# An antibody against a proline-rich loop

A proline, the second of an adjacent pair, sits in the middle of a surface loop on a putative pterin-4-alpha-carbinolamine dehydratase from the Terrabacteria group. This loop and a nearby stretch bearing histidine, threonine and arginine form most of the site for an antibody Fv. Every structure and binding effect described here is computed, and none is measured.

Target: MSDLAREHCREYPPGTPTLGEDEAAELHRQVPGWDREGVRALRREFSFDDFNAAFGLVARVALLCEAESHHPEIELAWGRAAFRTWTHTARGLSRNDFILAAKIDLLAPA

Starting antibody: VH: EVQLQQSGAELVRAGSSVKMSCKASGYDITESYTNWVKQRPGQGLEWIGYIAPLEGIIKYNEKFKGKTTLTVDKSSSTAYMQLRSLTSEDSAVYFCARAVYDDDDDLGEYWGQGTTLTVSS VL: DIQMTQTTSSLSASLGDRVTISCRASQDIDGYLNWYQQKPDGTVKLLIYYTDELASGVPSRFSGSGSGTDYSLTISNLEQEDIATYFCQQLYSSPYTFGGGTKLEIK

The two are predicted to dock like this:
């Protein structure tokens, strides 16, 4: 379990700087199951046996995102749920994205 | 070029409601943050809240929560602010403002011309 | 709530002067501070964001500095169009409060 999963997202105003490459790489070590698109976004796909299992994860993530006020792009398909997170006001990654990724990992089945 | 055109001056009775508009041109209003700011003579500027439709977020200054409703209509590219239960304390100029990054990653913020609200007893 | 204080309510200066306007926060705001210009006709424009970043289309004679609780806006080579009231705003914590403003007049 990463320390990021214990943190909470904060509000970042327009003009917030994007995380630097070194900072993003360090945070990425705590969520190694996620794909990092440089300093632009994080993405992870989860596979399931059926639609209902995939929907179940999406539903739990949706509740999490409302509680954190930070929302990923979500893809839901039969046997698949994918999440892509980034911060609009930072035009790329902020710490929020790594926090959200860590929390989603806790909601996913082992 | 981004322009925000706000609705005209309002004279309304205490206890009623008013709905002001902020029409965006040059950008899709649903793709950015729209802030609202109150300015009373001699009181300076007071942040009311913002609406960010793509992120699904509406944030209010607690002082205005319950007084104010922020909405956006994508088809008309217009943001709205409704104030309810008006009192003389609500008489002010109200601004909308939109933040956007240019192609050089410089932040711009564009303000409407303001809507003057006068609340009569 | 974070209080933003601009102790100087008005300044007079001559064309070509360099002026500095100060803003103090009641707590550390980690550089989340913007500067705004309000012209006499009421129009408002962002000048500086995140302490020292020049906003889109703003002339380089405007600059910002500061950290922690103490922030400044500097206008070099003052021009007639710089007659305005200048406000700081913190964006660290809601509610995003403004300073009381500093009115700049040219002699």
């Amino acid at each position: 379990m990463s320390d990021l999963a214990r943190e909470h997202c904060r509000e970042y105003p327009p003009g917030t700087p994007t995380l630097g490459e070194d900072e993003a790489a360090e945070l990425h070590r705590q969520v190694p199951g996620w794909d990092r698109e440089g300093v632009r976004a994080l993405r992870r796909e989860f596979s399931f046996d059926d639609f209902n299992a995939a929907f179940g994860l999406v539903a739990r993530v949706a509740l999490l995102c409302e509680a954190e006020s930070h929302h990923p792009e979500i893809e839901l398909a039969w046997g698949r749920a994918a999440f892509r997170t980034w911060t609009h006001t930072a035009r790329g990654l902020s710490r929020n994205d790594f926090i959200l990724a860590a929390k989603i990992d806790l909601l996913a089945p082992a | 070029e981004v322009q925000l055109q706000q609705s005209g001056a309002e004279l309304v009775r205490a206890g009623s409601s008013v709905k002001m508009s902020c029409k965006a041109s040059g950008y899709d209003i649903t793709e950015s943050y729209t802030n609202w700011v109150k300015q009373r003579p001699g009181q300076g500027l007071e942040w009311i809240g913002y609406i960010a439709p793509l992120e699904g977020i509406i944030k209010y200054n607690e002082k205005f929560k319950g007084k104010t409703t922020l909405t956006v209509d994508k088809s008309s590219s217009t943001a709205y602010m409704q104030l309810r239960s008006l009192t003389s304390e609500d008489s002010a100029v109200y601004f909308c403002a939109r933040a956007v990054y240019d192609d050089d990653d410089d932040l711009g913020e564009y303000w409407g011309q303001g809507t003057t609200l006068t609340v009569s007893s | 709530d974070i209080q933003m204080t601009q102790t100087t309510s008005s300044l007079s200066a001559s064309l070509g002067d360099r002026v500095t306007i100060s803003c103090r926060a009641s707590q550390d705001i980690d550089g989340y501070l913007n500067w705004y210009q309000q012209k006499p006709d009421g129009t408002v424009k962002l000048l500086i964001y995140y302490t020292d970043e020049l906003a889109s289309g703003v002339p380089s004679r405007f600059s910002g500095s500061g950290s922690g609780t103490d922030y400044s806006l500097t206008i070099s080579n003052l021009e007639q169009e710089d007659i305005a009231t200048y406000f700081c705003q913190q964006l660290y914590s809601s509610p995003y409060t403004f300073g009381g403003g500093t009115k700049l007049e040219i002699k």

Numbering is sequential along each chain and follows no antibody scheme. Antibody residues are labelled heavy or light. Each variant is built from and compared with the working design, the best so far, which is initially the starting antibody.

## 1. Light 32 and 50

Changing light tyrosine 32 to leucine and light tyrosine 50 to leucine sends computed binding far down. The first ring rests on target Pro13 and Thr16, the second on target Pro17. With leucines, no reliable bound arrangement emerges. Aromatic faces stack well on proline, which may explain the loss, but neither change is isolated. Both tyrosines stay.

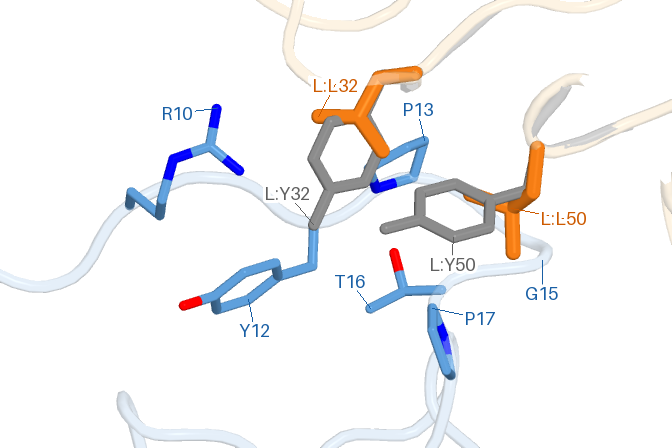
Light tyrosines 32 and 50 to leucine, overlaid on the earlier pose near target Pro13, Thr16 and Pro17, with old side chains gray, new ones orange and target residues blue. Here and below, any dashes link polar atoms that lie close in one sampled model; the text follows the consensus of the predictions, so the two can differ.

## 2. Light 32 and 96

Light tyrosine 32 to arginine, with light tyrosine 96 to asparagine, is predicted to be very harmful and is dropped. Light Tyr96 hydrogen-bonds to target Glu11, which asparagine may be too short to reach. The ring against target Pro13 also goes, and the antibody's placement becomes uncertain.

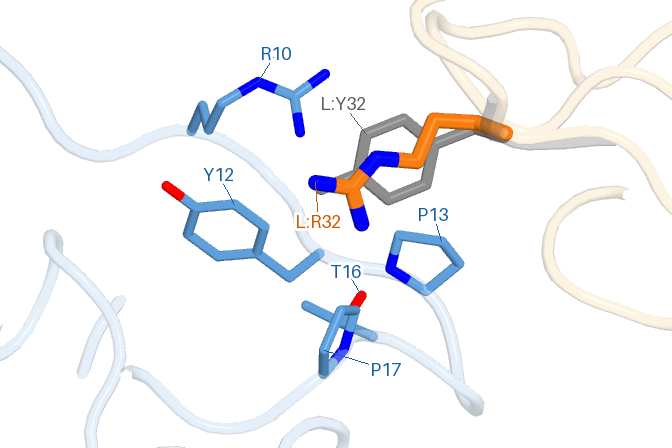
Light tyrosine 32 to arginine, overlaid on the earlier pose near target Pro13 and Thr16.

## 3. Heavy 105, light 96

Computed binding falls steeply with heavy aspartate 105 to tyrosine and light tyrosine 96 to isoleucine, so neither is kept. Heavy Asp105 forms a salt bridge with target Arg91. No dependable model shows the new contacts, but tyrosine lacks the charge for that bridge, and isoleucine has no hydroxyl for target Glu11.

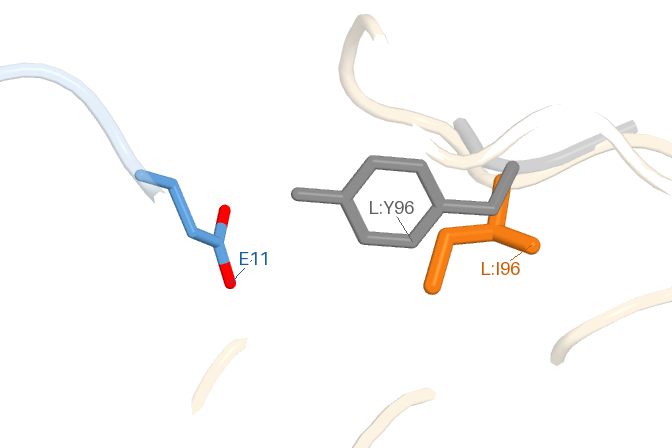
Light tyrosine 96 to isoleucine, overlaid on the earlier pose beside target Glu11.

## 4. Heavy 50 and 107, light 50

Heavy tyrosine 50 to serine, heavy leucine 107 to isoleucine and light tyrosine 50 to isoleucine together bring computed binding sharply down. Heavy Tyr50 hydrogen-bonds to target Glu11, while heavy Leu107 and light Tyr50 cover target Pro14 and Pro17, respectively. Shorter or differently branched side chains may fit poorly, though the complex is too uncertain to tell. The working design stands.

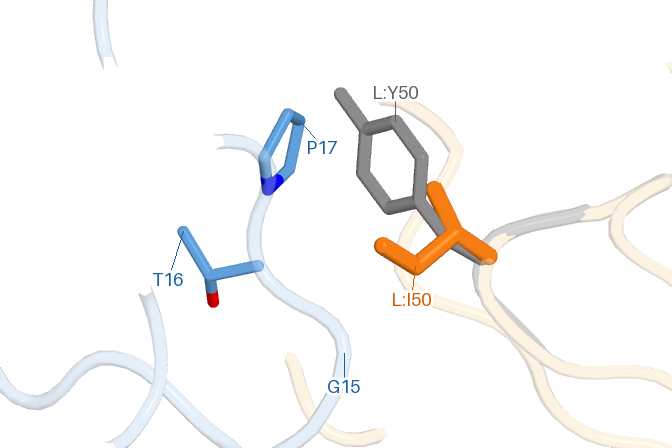
Light tyrosine 50 to isoleucine, overlaid on the earlier pose near target Gly15, Thr16 and Pro17.

## 5. Heavy 105, light 32 and 91

This variant combines heavy aspartate 105 to glutamate, light tyrosine 32 to serine and light leucine 91 to isoleucine, and is predicted to be very harmful. Light Tyr32 and Leu91 both lie against target Pro13, so its cover is altered along with the length of the acid facing target Arg91. No trustworthy pose results, and all three changes are discarded.

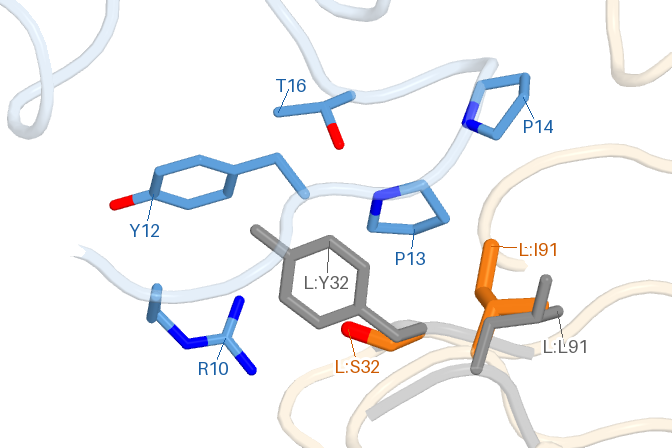
Light tyrosine 32 to serine and leucine 91 to isoleucine, overlaid on the earlier pose around target Pro13.

## 6. Heavy 101, light 49

With heavy tyrosine 101 to arginine and light tyrosine 49 to arginine, computed binding drops greatly. Heavy Tyr101 hydrogen-bonds to the backbone of target Gly15 and Thr89 and leans on target Gly15 and Arg91. Light Tyr49, a framework residue, also meets that glycine. Repulsion from target Arg91 is plausible, but the variant cannot be placed reliably and is set aside.

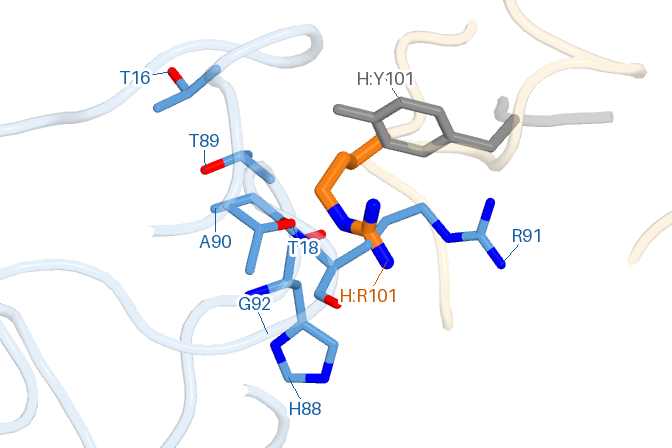
Heavy tyrosine 101 to arginine, overlaid on the earlier pose near target Thr89 and Arg91.

## 7. Heavy 55, light 32 and 92

Computed binding goes down with heavy glutamate 55 to glutamine, light tyrosine 32 to serine and light tyrosine 92 to aspartate. Heavy Gln55 still rests on target His88 but loses the hydrogen bond to it, as well as a backbone hydrogen bond with target His71. Light Ser32 only grazes target Pro13. Light Asp92 keeps a backbone hydrogen bond with target Arg10 and trades packing for a salt bridge. The new charge pair apparently cannot repay the losses, and nothing is retained.

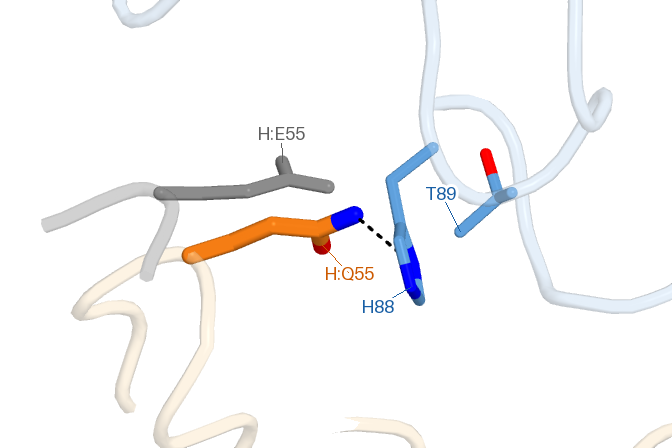
Heavy glutamate 55 to glutamine beside target His88 and Thr89.

## 8. Heavy 56, 101 and 105

Changing heavy glycine 56, tyrosine 101 and aspartate 105 each to glutamate is predicted to be severely harmful. Heavy Gly56 just brushes target His71, and heavy Tyr101 and Asp105 both engage target Arg91. Crowding, clustered negative charge or the missing ring could each matter, with no credible structure to decide among them. The variant is dropped.

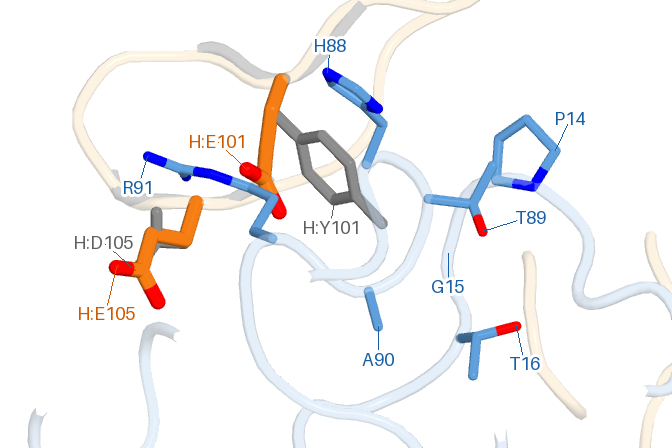
Heavy tyrosine 101 and aspartate 105 to glutamate, overlaid on the earlier pose near target Gly15, Thr89 and Arg91.

## 9. Heavy 100

Heavy valine 100 to glycine, alone, sends computed binding far down and leaves the pose unresolved. The valine has no lasting target contact, so contacts do not explain this. Glycine may loosen the third heavy-chain binding loop, whose other residues meet target Pro14 and Arg91. Valine stays.

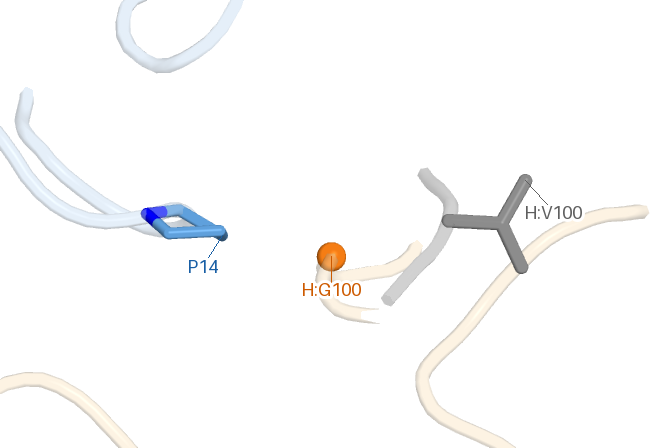
Heavy valine 100 to glycine, overlaid on the earlier pose near target Pro14.

## 10. Heavy 99 and 107, light 53

With heavy alanine 99 to proline, heavy leucine 107 to phenylalanine and light glutamate 53 to arginine, computed binding goes up. Heavy Pro99 keeps alanine's contact with target Pro14, and heavy Phe107 extends leucine's coverage from that proline to target Gly15. Light Arg53 reaches target Pro17, whereas glutamate has no stable contact. Meanwhile heavy Tyr101 loses its packing on target Gly15 and its hydrogen bond to the backbone of target Thr89.

A stiffer antibody loop and broader packing may outweigh those losses, though the credit cannot be divided. All three changes enter the working design.

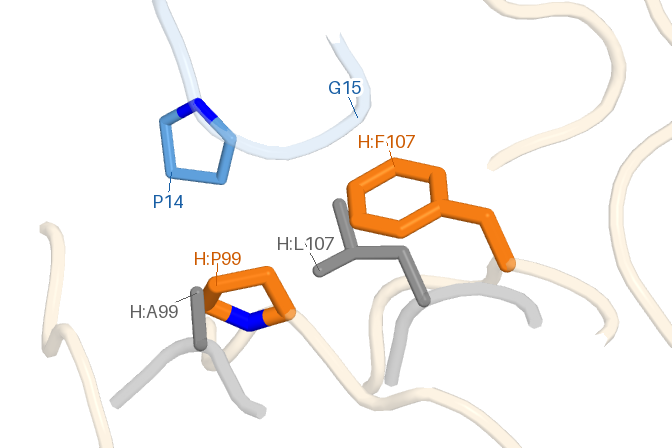
Heavy leucine 107 to phenylalanine and alanine 99 to proline beside target Pro14 and Gly15.

## 11. Heavy 59, light 92

Heavy lysine 59 to leucine, paired with light tyrosine 92 to leucine, is predicted to be harmful and is not kept. Heavy Leu59 still touches target Glu11 but cannot make lysine's salt bridge, and light Tyr96 loses its hydrogen bond to the same glutamate. Light Leu92 preserves the backbone hydrogen bond with target Arg10 without tyrosine's packing. Losses at either target residue could account for the decline.

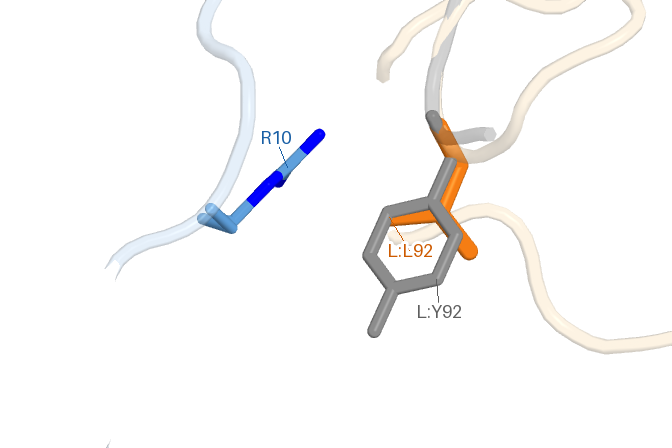
Light tyrosine 92 to leucine beside target Arg10.

## 12. Heavy 101 and 105, light 32

Heavy tyrosine 101 to histidine, heavy aspartate 105 to glutamate and light tyrosine 32 to asparagine cut computed binding sharply. In the working design, the two heavy residues hold target Arg91, while light Tyr32 lies on target Tyr12 and Pro13. Smaller replacements for the tyrosines may cover both patches poorly, but their contacts cannot be assigned. None is adopted.

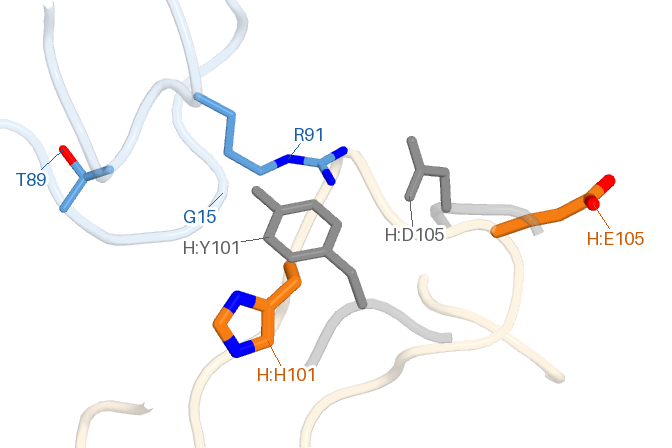
Heavy tyrosine 101 to histidine and aspartate 105 to glutamate, overlaid on the earlier pose near target Arg91.

## 13. Light 94

Light serine 94 to threonine is predicted to be helpful and joins the working design. Serine makes no persistent target contact, whereas threonine lightly touches target Glu11, and light Tyr32 regains contact with target Thr16. The added methyl group may subtly settle the light-chain loops, since so faint a touch explains little by itself.

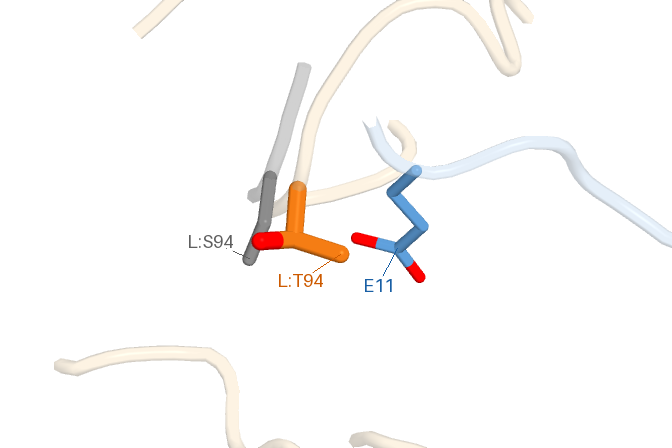
Light serine 94 to threonine beside target Glu11.

## 14. Heavy 55

Computed binding plunges on changing heavy glutamate 55 to isoleucine, and no clear pose remains. Glutamate only skims target His88 at this stage, so contacts do not account for the size of the effect. Glutamine retains a pose in variant 7, which suggests that a flexible polar side chain suits this position better than a branched hydrophobic one. Glutamate is kept.

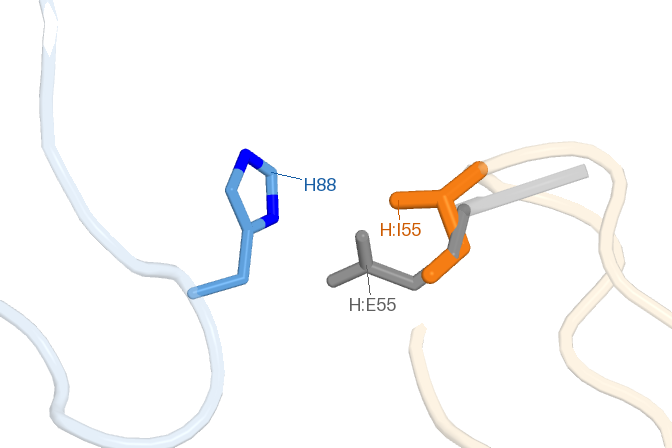
Heavy glutamate 55 to isoleucine, overlaid on the earlier pose beside target His88.

## 15. Light 32

Light tyrosine 32 to arginine, now on its own, is predicted to be very harmful. The tyrosine spans target Tyr12, Pro13 and Thr16, while arginine yields no convincing complex. A broad aromatic face seems to be what fits, consistent with the declines in the combined variants carrying leucine, serine or asparagine here. The tyrosine remains.

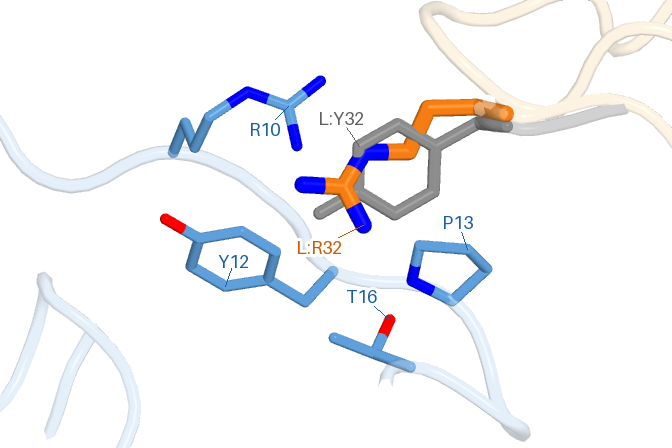
Light tyrosine 32 to arginine, overlaid on the earlier pose near target Tyr12, Pro13 and Thr16.

## 16. Heavy 57, light 31

Heavy isoleucine 57 to lysine and light glycine 31 to lysine raise computed binding, and both carry forward. Neither original residue contacts the target consistently. Heavy Lys57 just reaches target Ser69, and light Lys31 finds no regular partner, so contacts explain little. Longer-range electrostatics or a more polar exposed surface may contribute.

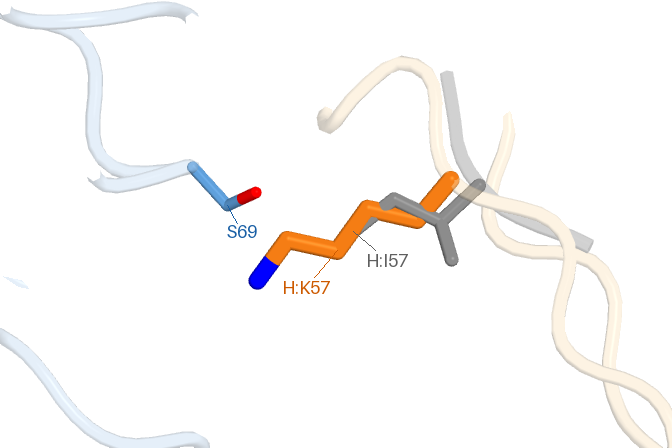
Heavy isoleucine 57 to lysine beside target Ser69.

## 17. Heavy 105 and 107, light 92

Heavy aspartate 105 to tyrosine, heavy phenylalanine 107 to leucine and light tyrosine 92 to tryptophan drive computed binding far down. Both heavy positions disengage, giving up the salt bridge to target Arg91 and the packing on target Pro14 and Gly15. Light Trp92 preserves tyrosine's contacts with target Arg10.

The antibody also shifts. Heavy Glu31 gains a backbone hydrogen bond with target Arg91, heavy Lys57 forms a salt bridge with target Glu11, and heavy Tyr50 moves its packing from target Glu11 to Pro14. Light Tyr32 and Tyr49 leave target Thr16 and Gly15, respectively. The new contacts seem a poor exchange, and the working design is unchanged.

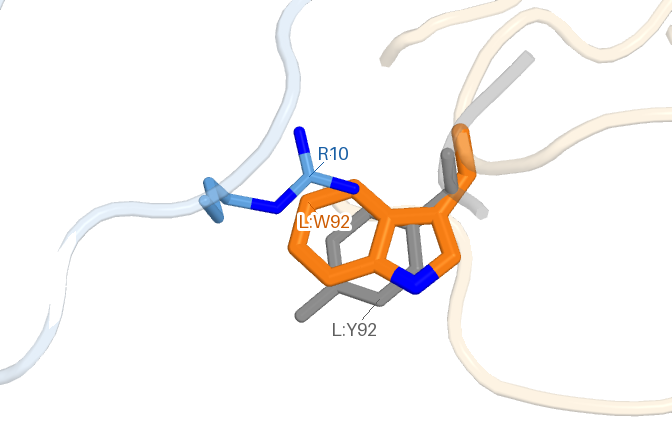
Light tyrosine 92 to tryptophan beside target Arg10.

## 18. Heavy 31 and 54, light 53

Heavy glutamate 31 to aspartate, heavy leucine 54 to phenylalanine and light arginine 53 to lysine are predicted to be harmless together, with no clear gain. Either acid at heavy 31 grazes target His88, while heavy Phe54 meets that histidine more fully than leucine does. Light Lys53 rests on target Pro17 as arginine does. These positions appear tolerant, although opposing effects could cancel. The changes are not adopted.

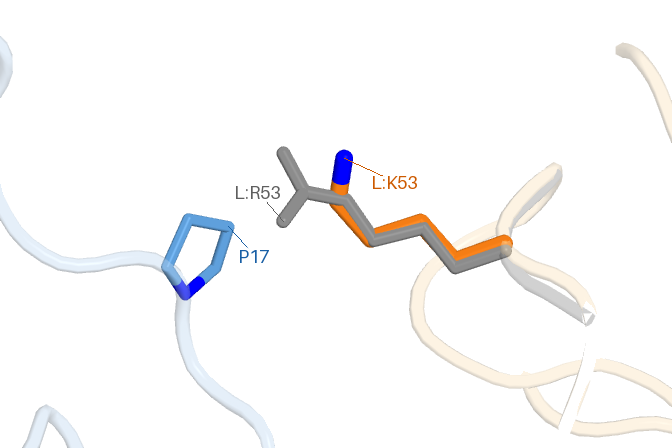
Light arginine 53 to lysine beside target Pro17.

## The resulting antibody

The best design is variant 16, whose computed binding is far above that of the start and whose interface is modelled with confidence. It carries heavy Lys57, Pro99 and Phe107 with light Lys31, Arg53 and Thr94.

Final antibody: VH: EVQLQQSGAELVRAGSSVKMSCKASGYDITESYTNWVKQRPGQGLEWIGYIAPLEGKIKYNEKFKGKTTLTVDKSSSTAYMQLRSLTSEDSAVYFCARPVYDDDDDFGEYWGQGTTLTVSS VL: DIQMTQTTSSLSASLGDRVTISCRASQDIDKYLNWYQQKPDGTVKLLIYYTDRLASGVPSRFSGSGSGTDYSLTISNLEQEDIATYFCQQLYSTPYTFGGGTKLEIK

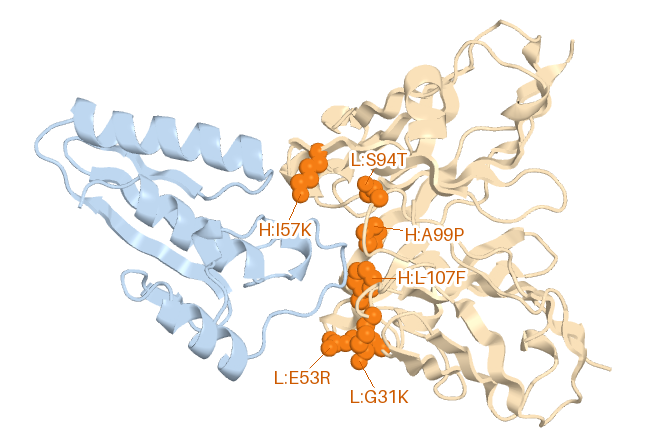
The final complex, with the target pale blue, the antibody pale orange and side chains that differ from the start as orange spheres.

## What the target wants

The predictions favor broad, largely aromatic cover for the proline-rich loop. Light Tyr32 and Leu91 meet target Pro13, and heavy Tyr33, Pro99 and Phe107 meet target Pro14. Heavy Phe107 and light Tyr49 cover target Gly15, while light Tyr50 and a long basic side chain at light 53 cover target Pro17. Of these, only light Tyr32 is tested alone.

Around this core, they favor matched partners for the target's charges: hydroxyls from heavy Tyr50 and light Tyr96 for target Glu11, an aromatic ring at light 92 for target Arg10, and heavy Tyr101 with the short acid of heavy Asp105 for target Arg91. At the margins, they prefer threonine at light 94 and the lysine pair at heavy 57 and light 31.

They argue against replacing light Tyr32, placing glycine at heavy 100 or placing isoleucine at heavy 55. Less directly, the combined variants warn against removing the other interface tyrosines tested, heavy Lys59 or heavy Asp105. Even a position with little target contact can be costly to change in these predictions.